An antibody Fv against a Consotaella virulence factor

The starting design was an antibody Fv modelled against a virulence factor from Consotaella, with its heavy chain along a target helix and the following loop, and its light chain alongside.

Target: MPTVEIEVLFWRDIPAAVTVRTPDRSTRLEMPIRFAEAIDAVSSRFTADSVSQAWRFATAQIETEDPQDAAENAVRQLDKSYGPARLNALIANDGNAV

Starting design: VH: QVQLVQSGAEVKKPGASVKVSCKASGYTFTKKIIHWVRQAPGQGLEYMGWINPENGKTNYAQKFQGRVTMTRDTSISTVYMEVRRLRSDDTAVYYCATRGYSSAVWGQGTLVTVSS VL: DIVMTQSPSSLSASVGDRVTITCRASQNINFLLHWYQHEPGKAPKLLIYATSGLRGGVTSRFSGSGSGTDFTLTISTLQPEDFATYYCLQVKRFPSTFGGGTKVDIK

Computed backbone of the complex, before any changes:
Amino acid sequence: MPTVEIEVLFWRDIPAAVTVRTPDRSTRLEMPIRFAEAIDAVSSRFTADSVSQAWRFATAQIETEDPQDAAENAVRQLDKSYGPARLNALIANDGNAV
Amino acid sequence: QVQLVQSGAEVKKPGASVKVSCKASGYTFTKKIIHWVRQAPGQGLEYMGWINPENGKTNYAQKFQGRVTMTRDTSISTVYMEVRRLRSDDTAVYYCATRGYSSAVWGQGTLVTVSS
Amino acid sequence: DIVMTQSPSSLSASVGDRVTITCRASQNINFLLHWYQHEPGKAPKLLIYATSGLRGGVTSRFSGSGSGTDFTLTISTLQPEDFATYYCLQVKRFPSTFGGGTKVDIK
Repeated sequence: MPTVEIEVLFWRDIPAAVTVRTPDRSTRLEMPIRFAEAIDAVSSRFTADSVSQAWRFATAQIETEDPQDAAENAVRQLDKSYGPARLNALIANDGNAV
Repeated sequence: QVQLVQSGAEVKKPGASVKVSCKASGYTFTKKIIHWVRQAPGQGLEYMGWINPENGKTNYAQKFQGRVTMTRDTSISTVYMEVRRLRSDDTAVYYCATRGYSSAVWGQGTLVTVSS
Repeated sequence: DIVMTQSPSSLSASVGDRVTITCRASQNINFLLHWYQHEPGKAPKLLIYATSGLRGGVTSRFSGSGSGTDFTLTISTLQPEDFATYYCLQVKRFPSTFGGGTKVDIK
């Protein structure tokens, strides 16, 4: 069973994209637009340097025969986990979890 | 809904100054940095700098340091960009813009013509 | 300042062609590059944010790729409304800097 790396890109604590990597390829999916909109709501007040320093990754390993499906499922799970109330709390706290 | 509306075209002589206004609406004025970009005829887009309307702080690209001043008036949700000691190569369309991670809103542009 | 070298500076193409425009940064900008479309007489229009994010309302004929220093904008099937000048913009470090532009003209 192939092991692949799931990488979630965050701006501060707001997820932006998911990448699934195998040894020979990678698949990147953007989160739904409301996540980019949440990042916009906060980041537009900061300088380019400050904004660029706030990107981070979180990684995990999974076993899958279908990296594309794994990326899509990760996006769906994140979308479900970050509902409107959670995103609004992040926006109110400069993109940071409370 | 977010909208930036700029002042009208201007014709100036070399050595004069020009002050372009950019009025914001559709959002809380102090929540977004305003960027300025220009385009001289036949040339590409050139980034000039930004102003933070919340506190009035500015940052200018090195080429414009010393000749450009950006100010704001929060009571009327307006930023101003002034270029002093105008030269013929300052002839350009000047744009104000807001910019986010995935979004950008631009003013309609202001043509400044510098001719003797 | 980070220099953005965009190529080609101009090209002529026919409706239906695949068009590829490249942008190279003088230092690593990670993925912090945007693509703009600019038509004469209009304000610039954001097409692609953060290398590959498609702006809402932008047709899927446009796609972006790359990372680090080398970036590509692709128009899969050129349409009459796509004849414009395209600019990359890096937003990693102040001052933000545009590429020199690529004018796409009708053949």

Residues are numbered sequentially along each chain. Heavy CDR-H3 met the target helix around A36 and D40, while CDR-H1 and CDR-H2 covered target S44 to T47, including a salt bridge from heavy E54 to target R45. The light chain reached target L9, A36, S52 and W55.

All structures and outcomes were computed, with each replacement's effect inferred from a predicted complex rather than measured. Each step was compared with the parent sequence, the best design up to that point.

The first step, light F31G, replaced a CDR-L1 ring that lay against target L9 and W55. The variant was predicted to associate far less readily than the parent sequence. No reliable pose emerged, probably because glycine left that hydrophobic patch uncovered.

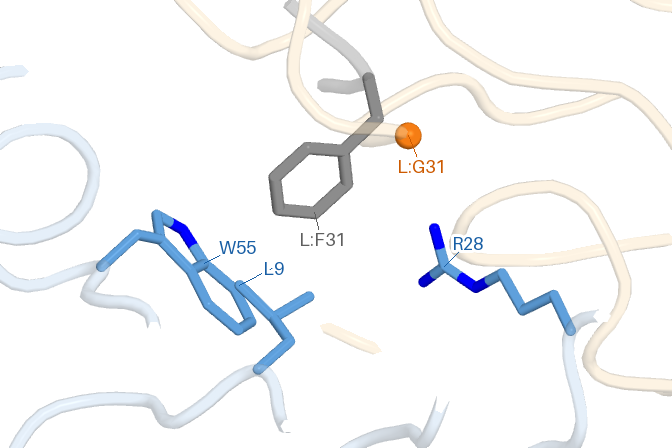
Light F31G near target L9, R28 and W55, with the old side chain gray, the new one orange and target residues blue. Each close-up shows one of several predicted models, with close polar atoms joined by dashes; some don't hold up in repeat predictions, and the text doesn't count them.

Heavy I33Y changed a CDR-H1 residue that made a backbone-to-backbone hydrogen bond with target S44 and rested against R45 and F46. The predicted effect on binding was a large reduction. The model found no convincing placement, suggesting that tyrosine was too bulky here.

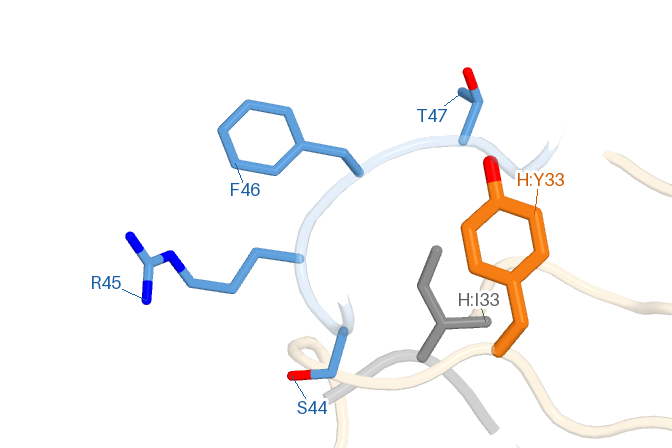
Heavy I33Y beside target S44, R45, F46 and T47.

Heavy I33P put proline in place of the same isoleucine. The computed consequence was a large loss, with no dependable pose. Proline lacks an amide hydrogen and restricts the backbone, so it may have disrupted the pairing with target S44.

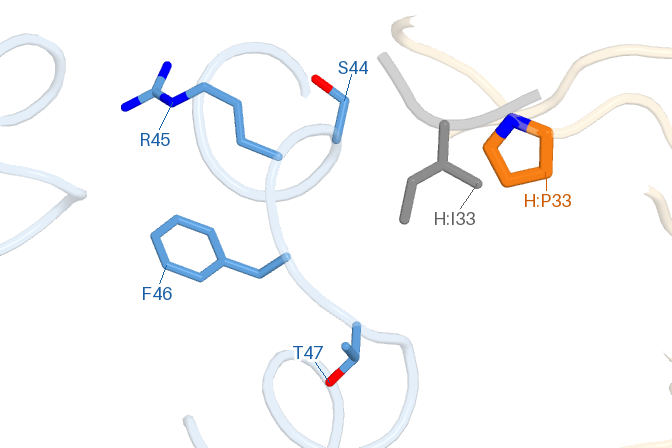
Heavy I33P with target residues S44 through T47.

Heavy Y101V shortened a CDR-H3 residue that nestled against target A36, I39 and W55 and hydrogen-bonded through its backbone to D40. Predicted binding weakened, and the pose became uncertain. Valine was probably too small to span the surface the ring had covered.

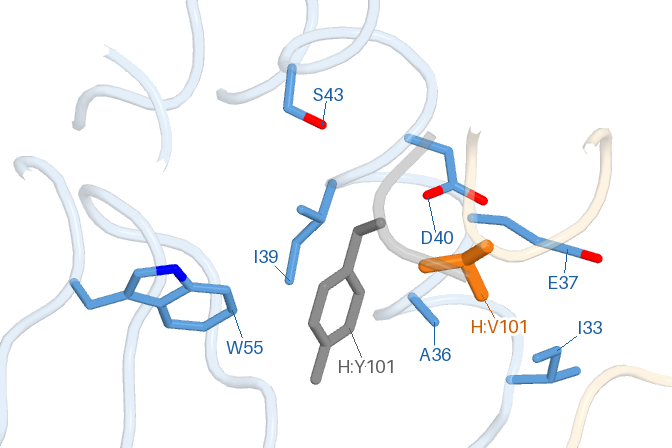
Heavy Y101V, laid onto the parent's pose, near target A36, I39, D40 and W55.

Heavy S103N exchanged a CDR-H3 serine that hydrogen-bonded to target D40. The variant was predicted to be an equivalent binder and was not kept. Asparagine retained the bond and added some packing against D40, so either small polar donor seemed adequate.

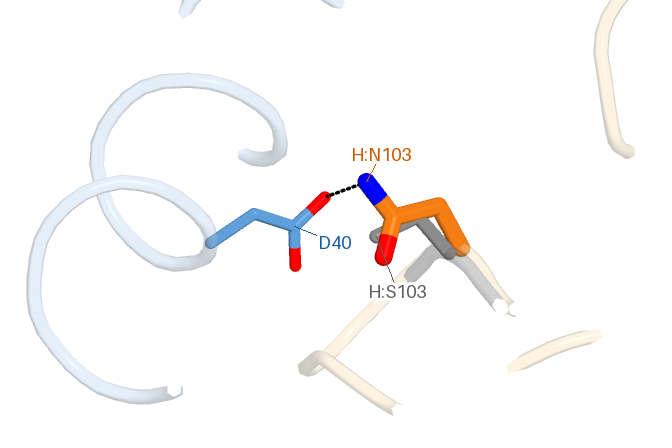
Heavy S103N next to target D40.

Light K92G removed the side chain of a CDR-L3 residue whose backbone bonded to target S52. The change was computed to be neutral, and lysine stayed. Glycine preserved the bond, which needed no side chain. The heavy E54 salt bridge and the contacts of heavy I33 with target F46 and light L32 with target S52 disappeared without evident cost.

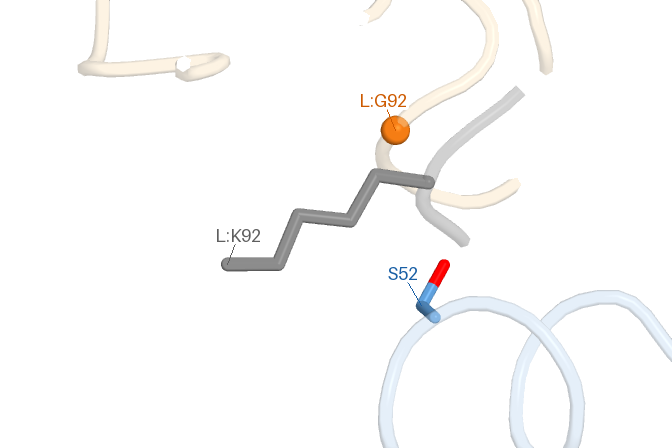
Light K92G next to target S52.

Heavy G100K added a long, charged side chain where CDR-H3 only grazed target D40 and S44. The variant was expected to associate far less readily, and it had no reliable pose. Despite the nearby acid, there may have been no room for lysine, or the loop may have needed glycine's flexibility.

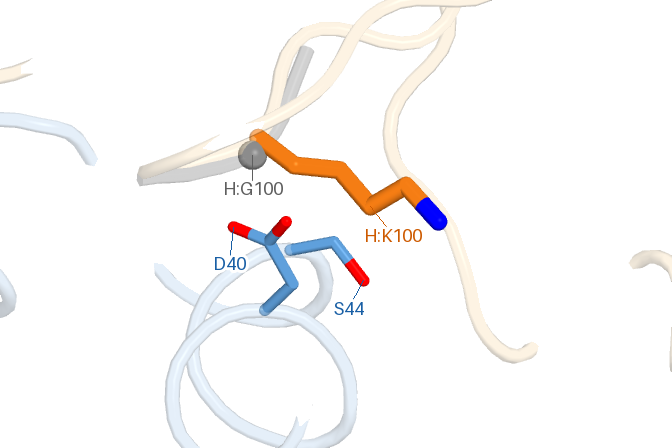
Heavy G100K near target D40 and S44.

Heavy S102Y replaced a CDR-H3 serine that bonded to target D40 through both backbone and side chain. The predicted effect was neutral, so the parent sequence stood. Tyrosine kept the backbone bond and lay against target I33, A36 and D40, while heavy S103 gained a backbone bond to D40. These gains perhaps offset the loss of the serine's side-chain bond and the heavy E54 salt bridge.

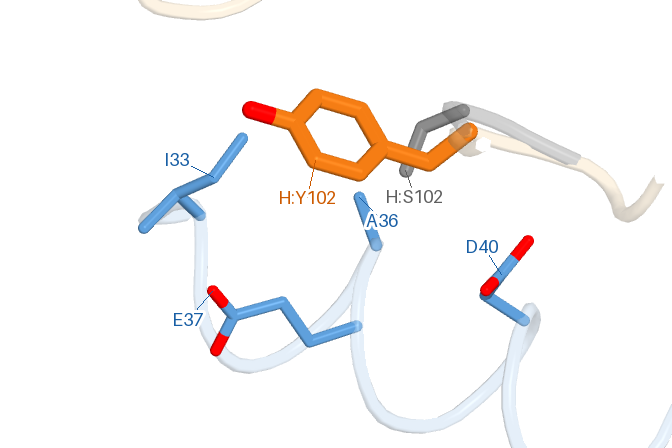
Heavy S102Y among target I33, A36, E37 and D40.

Heavy I33E introduced an acid at the position contacting target S44, R45 and F46. The modelled consequence was a loss in binding. Glutamate gave up those contacts and merely brushed target A48. The heavy E54 salt bridge also went, as did packing by heavy W50 on target T47 and light L32 on target S52. A charge apparently could not substitute for compact hydrophobic packing.

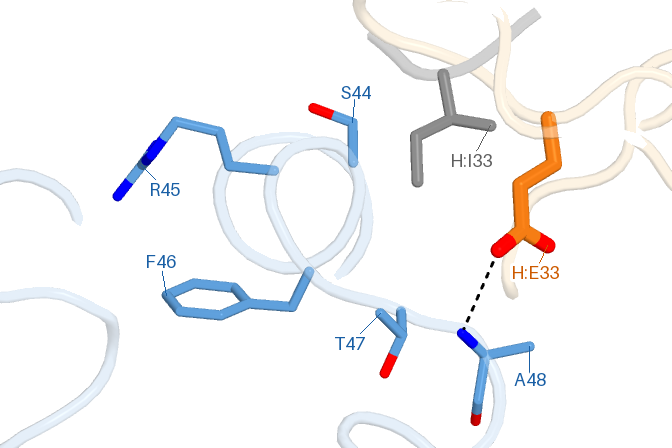
Heavy I33E with target residues S44 through A48.

Light R93Y altered a CDR-L3 residue in faint contact with target A48 and D49. Predicted binding held steady, and the replacement was not kept. Tyrosine found no lasting contact, suggesting a peripheral position. Heavy S102 gained packing on target A36, while the heavy E54 salt bridge and the contact of light L32 with target S52 lapsed.

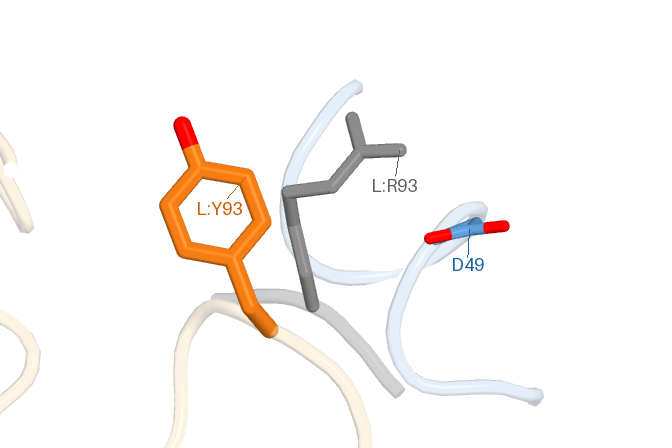
Light R93Y near target D49.

Heavy R99K swapped one basic residue for another where CDR-H3 skimmed target S44. The variant was a comparable binder in the model, so arginine remained. Lysine made the same faint contact. The heavy E54 salt bridge again vanished without penalty, which suggested that it contributed little.

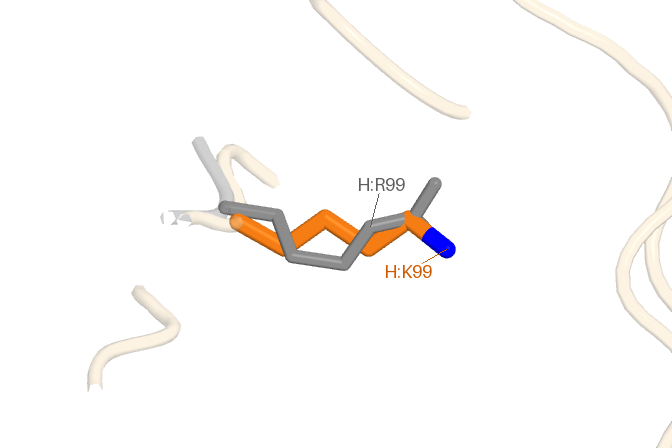
Heavy R99K, with no target residue close enough to be drawn.

Light Y49F removed the hydroxyl from a framework tyrosine resting on target A36. This was a major predicted setback, with no trustworthy pose. The hydroxyl seemed to matter, although the contacts did not show why.

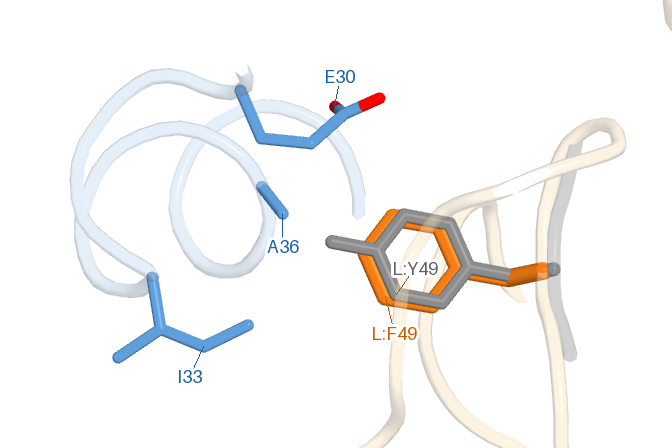
Light Y49F near target E30, I33 and A36.

Heavy S102F put another ring in place of the serine bonded to target D40. The variant was predicted to associate far less readily and could not be placed reliably. Since tyrosine had been tolerated, bulk alone was an unlikely cause. Both serine and tyrosine carry a hydroxyl, which may suit these acidic surroundings.

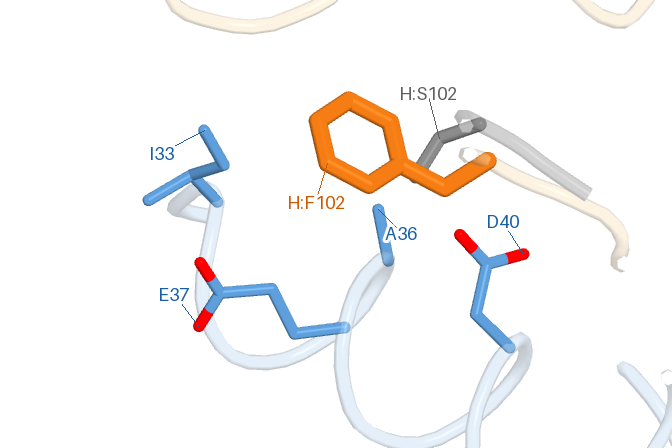
Heavy S102F among target I33, A36, E37 and D40.

Light S96E lengthened a CDR-L3 residue that had no consistent target contact. The predicted effect was an improvement, and the variant became the parent sequence. Glutamate just reached target A48. Its length may have helped, but so faint a contact did not fully explain the gain.

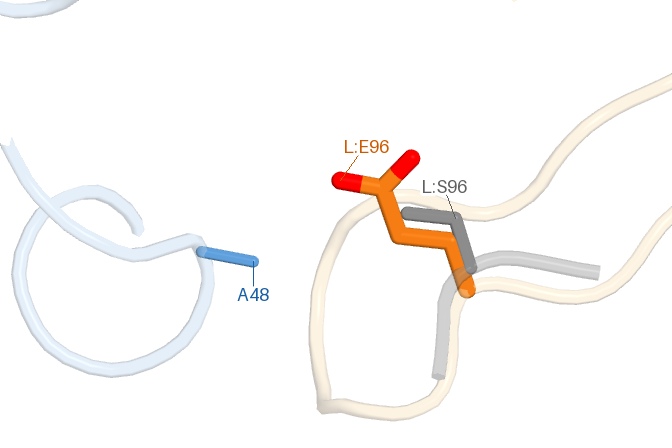
Light S96E near target A48.

Light Y49I changed the framework tyrosine, which in the new parent lightly touched target E30, I33 and A36. The computed consequence was a large loss, without a dependable pose. Like phenylalanine, isoleucine lacks the hydroxyl, so hydrophobicity alone appeared insufficient here.

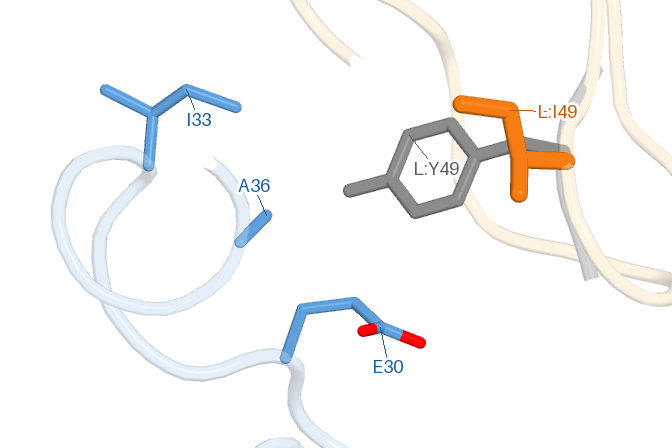
Light Y49I, laid onto the parent's pose, near target E30, I33 and A36.

Heavy N52L replaced a CDR-H2 asparagine at the fringe of target R45. Predicted binding improved, and the replacement joined light S96E in the parent sequence. Leucine settled against R45, and heavy R99 gained a backbone hydrogen bond to target S44. The hydrocarbon stretch of an arginine can act as a nonpolar surface, which probably suited leucine.

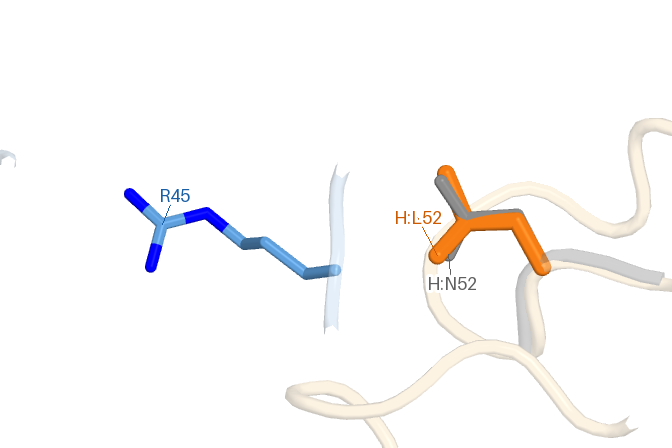
Heavy N52L beside target R45.

Light G53N added a side chain at a CDR-L2 position with no regular target contact. The variant was a better binder in the model and was carried forward. Asparagine rested against target E30, likely extending the interface with a polar group compatible with that acid.

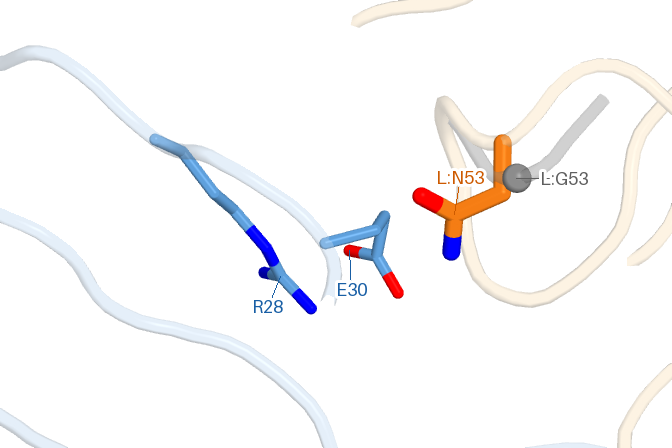
Light G53N near target R28 and E30.

Light K92H returned to the lysine whose backbone bonded to target S52. The change was predicted to be neutral and was not kept. Histidine also hydrogen-bonded to S52, while light E96 lost the packing it had by then made on target A48. As with glycine, the side chain's identity seemed to matter little.

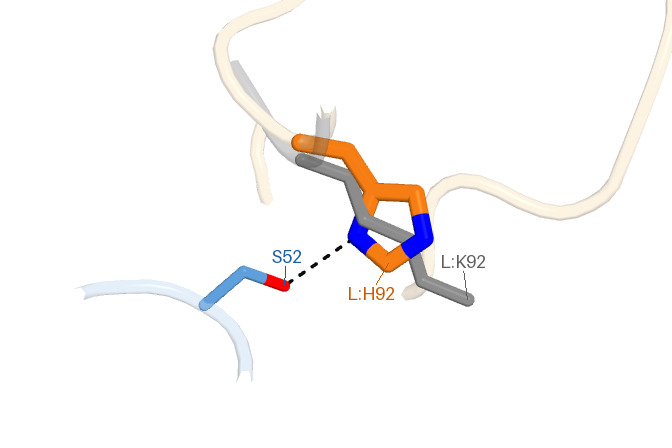
Light K92H next to target S52.

The best design was heavy N52L + light G53N + light S96E. It had a confidently modelled interface and was predicted to bind far better than the start.

Final design: VH: QVQLVQSGAEVKKPGASVKVSCKASGYTFTKKIIHWVRQAPGQGLEYMGWILPENGKTNYAQKFQGRVTMTRDTSISTVYMEVRRLRSDDTAVYYCATRGYSSAVWGQGTLVTVSS VL: DIVMTQSPSSLSASVGDRVTITCRASQNINFLLHWYQHEPGKAPKLLIYATSNLRGGVTSRFSGSGSGTDFTLTISTLQPEDFATYYCLQVKRFPETFGGGTKVDIK

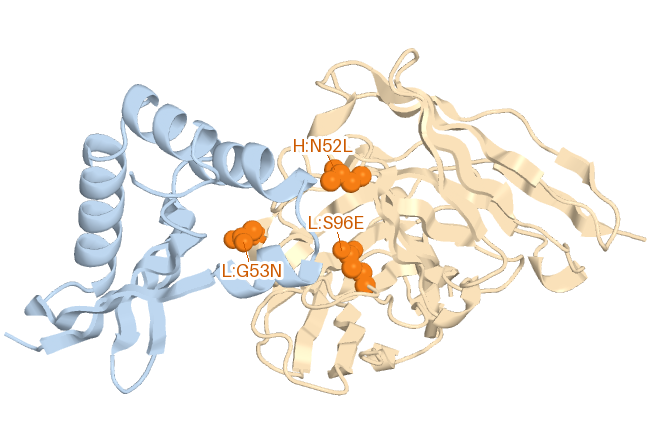
The final complex, with the target pale blue, the binder pale orange and the changed side chains as orange spheres.

Against this target, the predictions favored keeping the core intact. Heavy I33 supplied a compact hydrophobic side chain and a backbone bond along target S44 to T47, with heavy W50 also covering T47. The rings of heavy Y101 and light F31 flanked target W55 and reached A36, I39 and L9. Target D40 called for hydrogen bonds from heavy positions 101 to 103, with serine or tyrosine accepted at 102 and serine or asparagine at 103. Heavy G100 and light Y49 were best left alone despite their modest contacts.

The predicted gains came where contact had been faint or absent: a leucine at heavy 52 against target R45, an asparagine at light 53 against target E30, and a glutamate at light 96 against target A48. Light 92, light 93 and heavy 99 tolerated the replacements tried but gained nothing. The predictions argued against shrinking the core rings, placing bulk, proline or an acid at heavy 33, adding lysine at heavy 100, or using side chains without a hydroxyl at heavy 102 and light 49.